# Swaps in a nanobody against a Sphingobacterium 2'-5' RNA ligase superfamily protein

The target is a 2'-5' RNA ligase superfamily protein from Sphingobacterium.

Target sequence: MKKYSMVIYPYTLVKEIMQIKQELKALVGWYHSVHAEAHFTICEFFADEDDLLQIKEEVTNLITKWRKQIIRFESFDSYEGGAFYLKPDEPSNIYLEELFKSIGYKVKAIIPNAYVCTSPHLSIGRKLDKNKLSIAKKTFTSYASSFLCDGVVLREFNPNKRQYELKECIKF

Starting nanobody (VHH), numbered sequentially along the chain: QVQLVESGGGLVQAGGSLRLSCAASGFTDGNRLMAWYRQAPGKEREWVAAIIGDGDITKYADSVKGRFTISRDNAKNTVYLQMNSLKPEDTAVYYCYVRSSRLYWGQGTQVTVSA

Modelled complex:
């Protein structure tokens, strides 16, 4: 049994979003996820080798003909538990919700207890205390950039390094 | 079209002062962070100071606290960096940075502090 995630990387925005994370660090100091590479989490699950191969096949068959789409951001948002994140605009959110639901259905058919994200978002920081979150919300309000969504990345969690590592890219 | 124009750089002896200015124009969106970064030859660009909103929050890198002051004139959409007690290690190209809905960098202004 190993832990896996499927994510979307906004390849052309990675440097820009990492700059935003470093701006926040300059203002509030260190916070959880400050060094994490920008991504959308689709799902997380535990699987053995046989189940993983079945998941990869089902997801690949689903998404290799999936329509590519430009994802546009509109704003930052937050949750009182200390999450600070980027929100896609409404058309982009609808597209991502459909993609996430479709992949999630395939994964849950094999791994019923898999986590599937129902609200697409790109995390900037986690567990910000009230002061840090207040500064973040005041500083970061709008964001008007975009990227092409054209694939999904499968990652395997490395418990020794406490981080996910790239295992496979599945292009649309 | 967004433009950032830095000015005020130059050569100064150690212990001296300079004031950098950055005029920002062409913005069509709302709230902004304004900041200064610097890059010495052979080194990575580093953050120096930031000012948020109407100037009610300012932050400084440890290496410049007490010597540098960031301020802004909202009517002119201009950010300033007053640099006092300059040291040779402050020698760098100083870049104006503005974040709105997009990220913008100025072209840079050279500051050289001689011993």
């Amino acid at each position: 049994m190993k832990k896996y995630s499927m994510v979307i990387y906004p390849y052309t925005l990675v440097k820009e979003i990492m700059q935003i994370k470093q701006e926040l660090k300059a203002l509030v100091g260190w916070y959880h996820s400050v060094h994490a590479e920008a991504h959308f989490t689709i799902c997380e699950f535990f699987a053995d080798e046989d189940d993983l191969l079945q998941i990869k096949e089902e997801v690949t068959n689903l998404i290799t003909k999936w329509r590519k789409q430009i994802i546009r951001f509109e704003s930052f948002d937050s949750y009182e538990g200390g999450a600070f994140y980027l929100k896609p605009d409404e058309p982009s959110n609808i597209y991502l919700e459909e993609l996430f639901k479709s992949i999630g259905y395939k994964v849950k058919a094999i791994i019923p207890n898999a986590y599937v994200c129902t609200s697409p978002h790109l995390s900037i920081g986690r567990k910000l205390d009230k002061n840090k979150l207040s500064i973040a919300k005041k500083t970061f309000t709008s964001y008007a950039s975009s990227f092409l969504c054209d694939g999904v990345v499968l990652r395997e969690f490395n418990p020794n390094k406490r981080q996910y590592e790239l295992k496979e890219c599945i292009k649309f | 079209q967004v433009q950032l124009v830095e000015s005020g750089g130059g050569l100064v002896q150690a212990g001296g002062s300079l004031r950098l200015s950055c005029a920002a124009s062409g913005f069509t969106d709302g709230n902004r962070l304004m900041a200064w970064y610097r890059q010495a030859p052979g080194k990575e660009r580093e953050w120096v100071a930031a000012i948020i909103g109407d100037g009610d929050i300012t932050k400084y890198a440890d290496s410049v606290k007490g010597r540098f002051t960031i301020s802004r004139d909202n009517a002119k959409n201009t950010v300033y960096l007053q640099m006092n007690s300059l040291k040779p290690e402050d020698t760098a190209v100083y870049y104006c940075y503005v974040r709105s809905s997009r990220l913008y960098w100025g072209q840079g202004t050279q500051v050289t502090v001689s011993a």

All structures and binding effects here are computed predictions, and none has been measured.

## Step 1: S101->Y

The starting design is the first reference. Its CDR3 residue S101 rests against target S142 and shares a backbone-to-backbone hydrogen bond with target A144. Predicted affinity after S101->Y stands below that of the reference, and the swap is dropped. The variant cannot be placed reliably, perhaps because a ring does not fit where the two backbones meet.

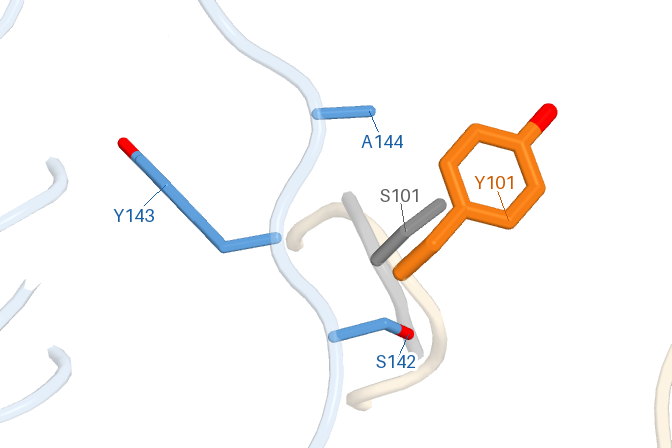
Binder S101->Y, with the old side chain gray, the new one orange, and target S142, Y143 and A144 blue. These views use one predicted model apiece and draw its polar contacts as dashes; the text follows the consensus of the predictions, so the two can differ.

## Step 2: S101->T

The same serine, beside target S142 and A144, becomes threonine. The S101->T variant is predicted to bind about equally well, so the reference stays. Threonine keeps both contacts, which suggests there is room for an extra methyl group.

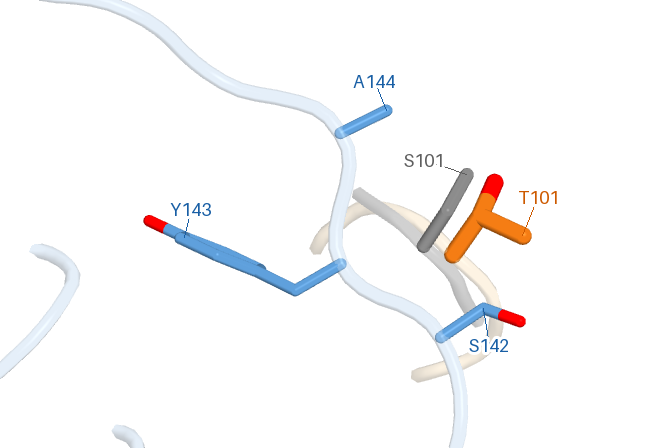
Binder S101->T with target S142, Y143 and A144.

## Step 3: R102->H

CDR3 residue R102 lies against target A144 and hydrogen-bonds to target S145. With R102->H, the complex is expected to form about as readily, and arginine stays. Histidine still touches A144 and bonds to its backbone, plausibly making up for the lost bond to S145.

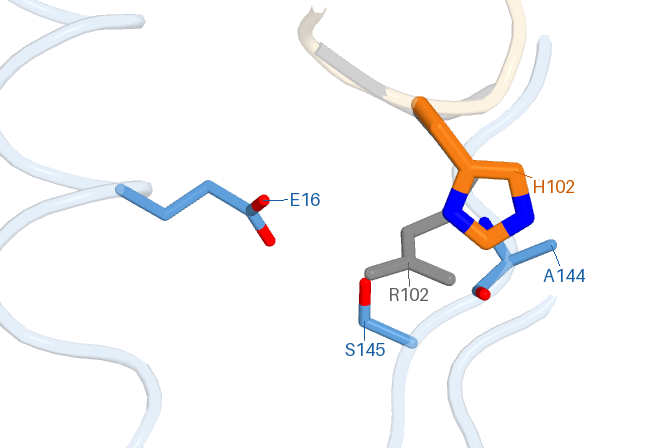
Binder R102->H with target E16, A144 and S145.

## Step 4: N31->S

N31 in CDR1 hydrogen-bonds to the backbone of target K138. For the N31->S variant, the computed strength of binding persists, and the reference is unchanged. Serine makes no lasting contact, so the asparagine's bond appears dispensable.

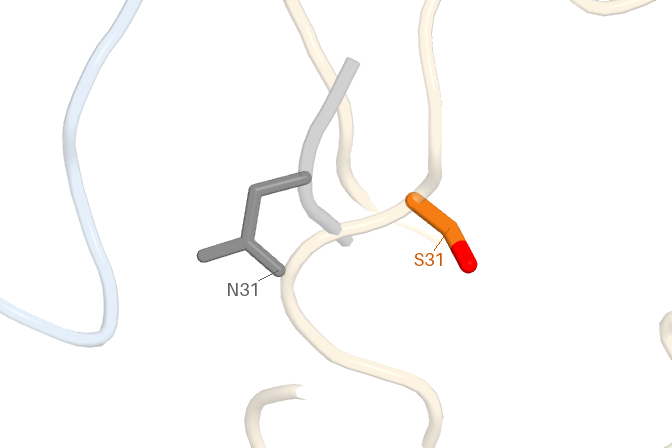
Binder N31->S, with the old binder overlaid on the new pose and no target residue near enough to draw.

## Step 5: Y97->K

Y97 in CDR3 presses against target Q19 and E23 and hydrogen-bonds to E23. Following Y97->K, the binder is predicted to bind far less tightly, and tyrosine stays. No dependable pose emerges. Lysine could in principle pair with the glutamate, but it probably cannot replace a broad ring lying on the helix.

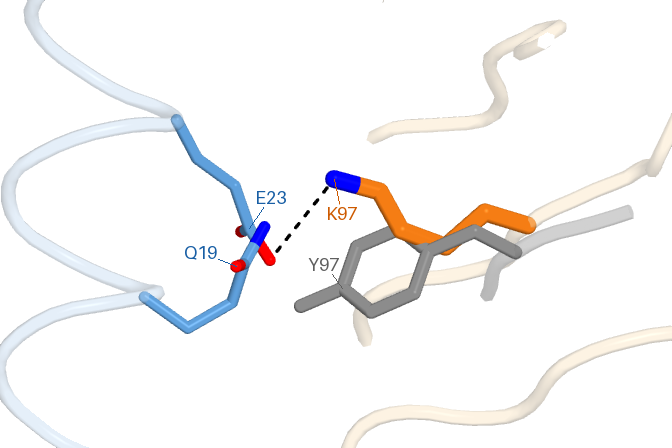
Binder Y97->K with target Q19 and E23.

## Step 6: D56->G

D56 in CDR2 has no stable contact with the target in this reference. Modelled affinity after D56->G stands about level, and the swap is not kept. Glycine makes no contact either, so the side chain seems to matter little in this background.

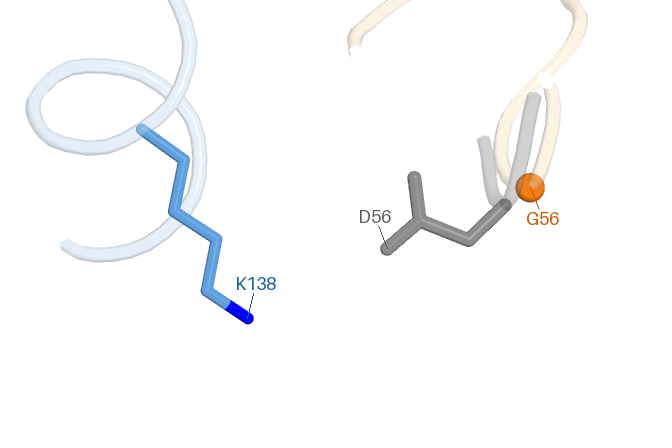
Binder D56->G with target K138.

## Step 7: I52->F

I52 in CDR2 sits against target L27 and T139. The I52->F variant is predicted to bind far worse and is discarded. Its position on the target is uncertain, but a likely explanation is that the rigid ring is too large for the space beside these helical residues.

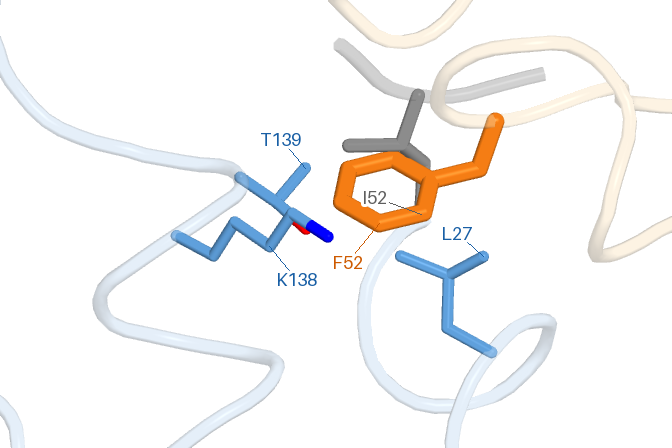
Binder I52->F with target L27, K138 and T139.

## Step 8: S100->D + R102->H

In CDR3, S100 only grazes target S142, while R102 contacts target A144 and S145. If the binder takes both swaps, its complex is expected to form about as readily, so neither is carried forward.

Aspartate still grazes S142, and histidine again touches A144 and bonds to its backbone. Elsewhere, binder R99 loses its packing and hydrogen bond with target T139, and binder L103 leaves target E16. Those losses seem either minor or compensated.

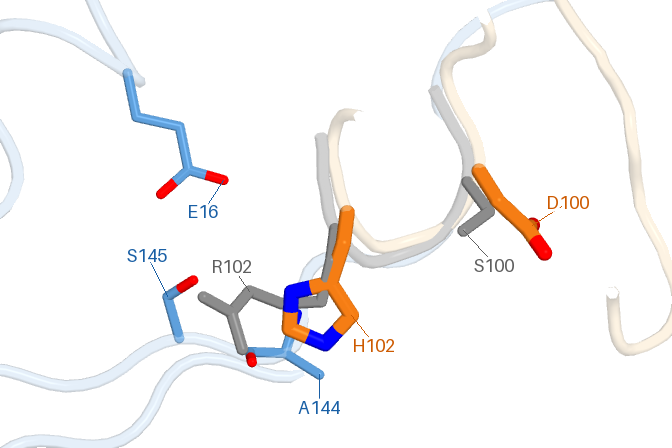
Binder S100->D + R102->H with target E16, A144 and S145.

## Step 9: T58->I

T58 in CDR2 makes no sustained contact with the target. For the T58->I variant, the predicted strength of binding grows, and it becomes the reference.

Isoleucine also stays off the target, and binder L33 loses its contact with target T139. The contacts do not explain the gain. Isoleucine might steady the binder's own structure, but that is conjecture.

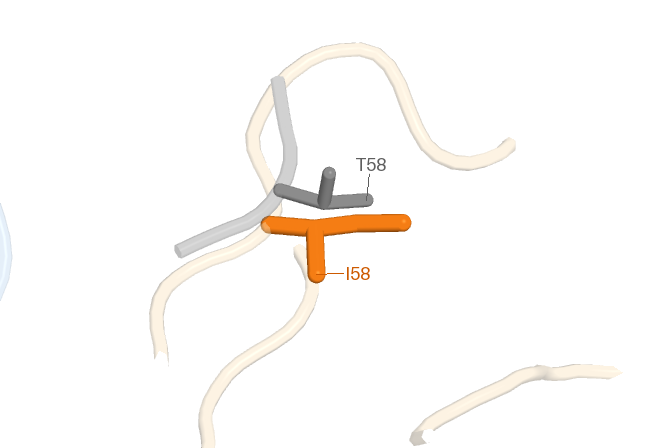
Binder T58->I, with no target residue close enough to draw.

## Step 10: L33->Y + R102->A

L33 in CDR1 now lies against target E23 and L27, and binder R102 holds target A144 and S145. Following L33->Y + R102->A, the binder is expected to bind less tightly, and both swaps are dropped.

Tyrosine keeps the leucine's partners and adds target T139, while alanine loses touch with the target. Removing the arginine's contacts is a plausible cause, though crowding at position 33 cannot be excluded.

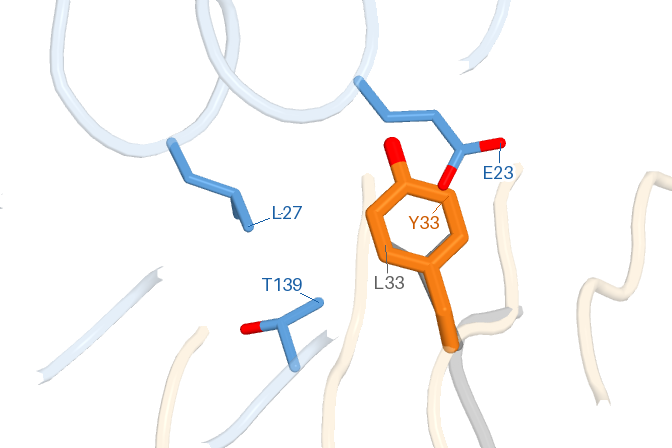
Binder L33->Y with target E23, L27 and T139.

## Step 11: I57->V + S100->T

I57 in CDR2 lightly touches target L27, I135 and T139, and binder S100 brushes target S142. Computed affinity after the pair stands below that of the reference, which stays.

Valine no longer reaches T139, and threonine has no stable contact. Binder L33 regains T139, but binder Y97 loses its packing with target Q19 and its bond to target E23, and binder R99 stops lying against E23. The cost may come from this disturbance of CDR3, though neither swap can be singled out.

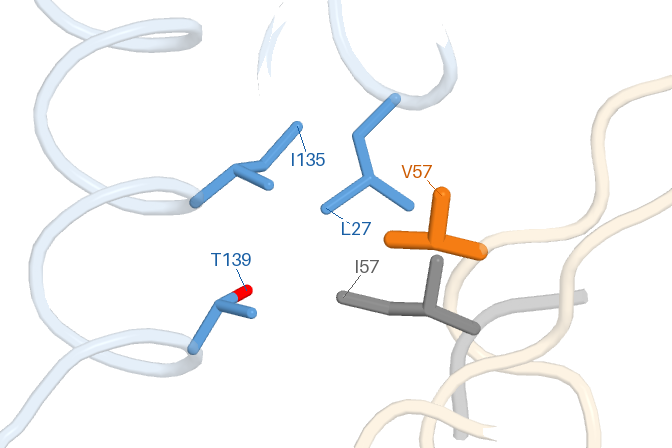
Binder I57->V with target L27, I135 and T139.

## Step 12: S100->I

Binder S100, in marginal contact with target S142, now changes alone. The S100->I variant binds far worse in the prediction and is set aside. It yields no trustworthy pose.

Isoleucine and threonine both branch next to the backbone, whereas serine and the tolerated aspartate do not. Such branching may distort the CDR3 loop here.

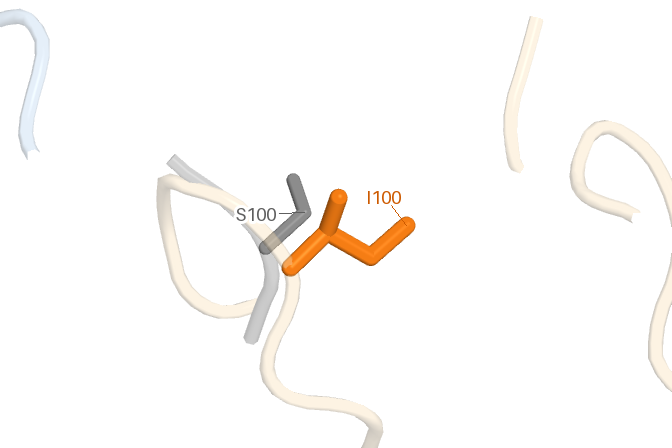
Binder S100->I, with no target residue within drawing range.

## Step 13: I52->T + S101->A

Binder I52 contacts target L27 and T139, while binder S101 touches target S142 and pairs with the backbone of target A144. With both swaps, the complex is predicted to form more readily, and this variant becomes the reference.

Threonine only skims T139, and alanine keeps both of the serine's contacts, so the hydroxyl at 101 looks unnecessary. Less bulk may let the binder settle more easily, consistent with the setbacks from rings at both sites. Neither swap can be credited alone.

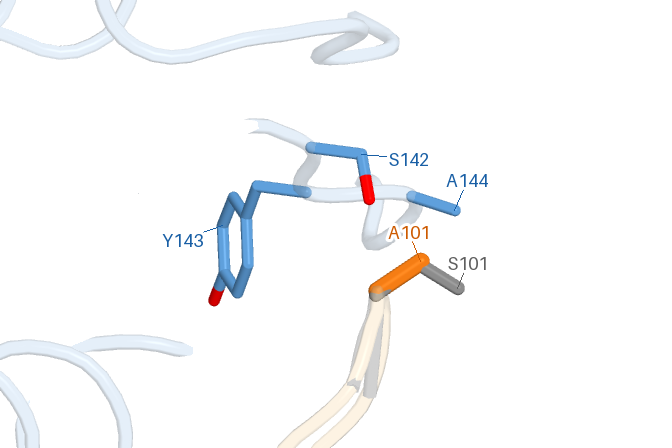
Binder S101->A with target S142, Y143 and A144.

## Step 14: L33->V + D54->Y

Binder L33 rests on target E23 and L27, and D54 in CDR2 forms a salt bridge with target K138. For the L33->V + D54->Y variant, the modelled strength of binding shrinks, and the reference holds.

Valine reaches only E23, and tyrosine finds no lasting partner. Binder T52 settles against target T139 as binder R99 loses its packing there. The broken charge pair, the lost hydrophobic contact with L27, or both could account for the decline.

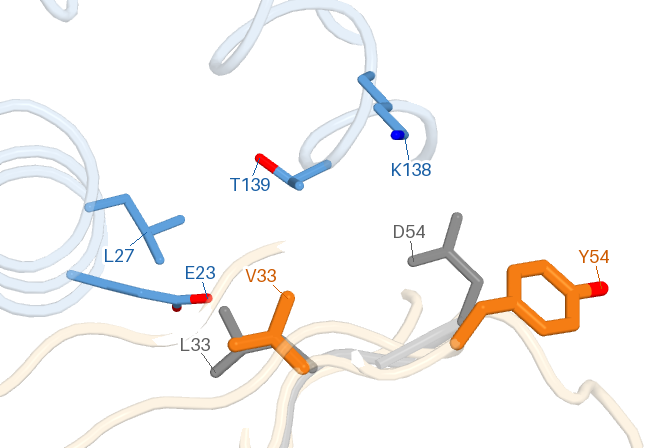
Binder L33->V + D54->Y with target E23, L27, K138 and T139.

## Step 15: N31->D

In this reference, binder N31 makes only glancing contact with target K138. Following N31->D, the binder is predicted to bind more tightly, and the swap joins the reference.

Aspartate has no persistent contact, and binder R99 loses its packing with target T139, so direct contacts do not account for the improvement. Longer-range attraction to the positive K138 is one possibility.

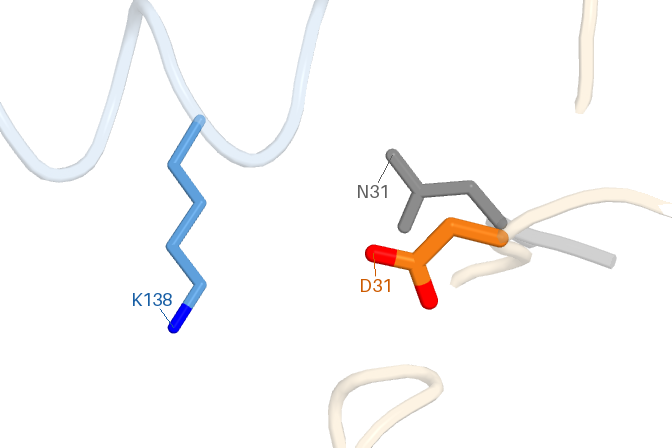
Binder N31->D with target K138.

## Step 16: D54->G + R102->F

Binder D54 pairs with target K138, and binder R102 touches target A144 and bonds to target S145. Predicted affinity after D54->G + R102->F stands far below that of the reference, and both swaps are rejected.

Glycine gives up the salt bridge, while phenylalanine stays against A144 without a hydrogen bond. Losing polar links in two loops at once probably explains the large drop, though their shares are unknown.

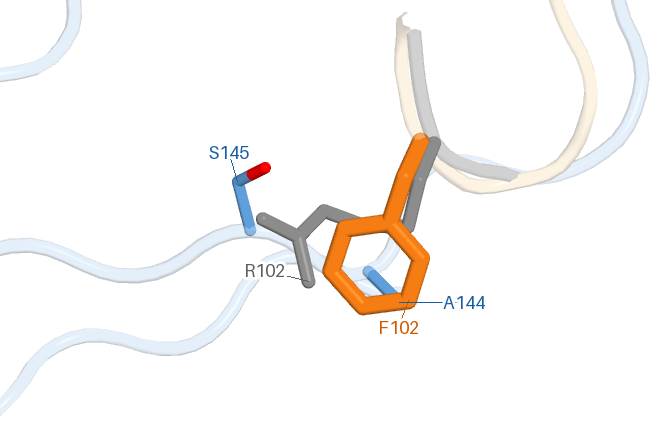
Binder R102->F with target A144 and S145.

## Combined swaps: N31->D + I52->T + T58->I + S101->A

The best design is the reference from step 15. It is predicted to bind far better than the start, with moderate confidence in its modelled interface.

Final sequence: QVQLVESGGGLVQAGGSLRLSCAASGFTDGDRLMAWYRQAPGKEREWVAAITGDGDIIKYADSVKGRFTISRDNAKNTVYLQMNSLKPEDTAVYYCYVRSARLYWGQGTQVTVSA

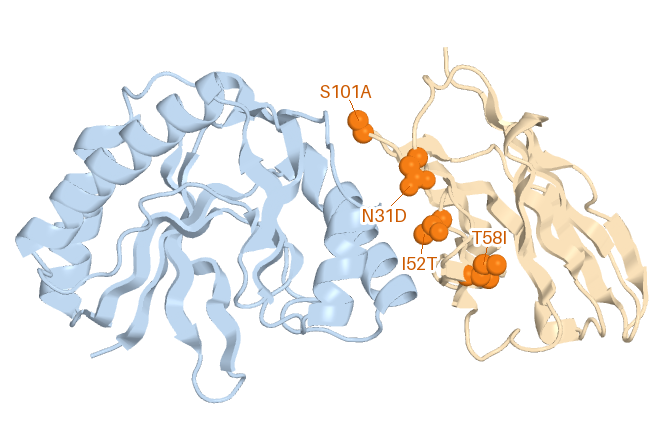
The whole final complex, with the target pale blue, the binder pale orange, and side chains that differ from the start as orange spheres.

## What this target wants

The predictions favor a CDR3 that covers the target helix around Q19 and E23. Binder Y97 supplies a ring and a hydrogen bond, R99 forms a salt bridge with target E23, and L103 lies across target E16, Q19 and I20. Binder Y37 and W105 also meet target Q19, while binder L33, W47 and K59 cover the patch around target A26 and L27. Of these binder residues, only Y97 is tested alone.

Along the target loop from S142 to S145, they favor a small residue at binder position 101 that preserves the backbone pairing, and a hydrogen-bonding side chain such as arginine or histidine at 102.

Near target K138, they favor negative charge. Binder D54 and D56 both end up bridging to it, although D56 is replaceable in the starting design, and D31 helps without steady contact. Isoleucine at binder position 58 is also favored, for reasons the interface does not reveal.

The predictions argue against aromatic bulk at binder positions 52 and 101, lysine at 97, and isoleucine, possibly any similarly branched residue, at 100. Paired swaps also warn, less conclusively, against replacing binder L33 or D54, shortening I57, or making position 102 nonpolar.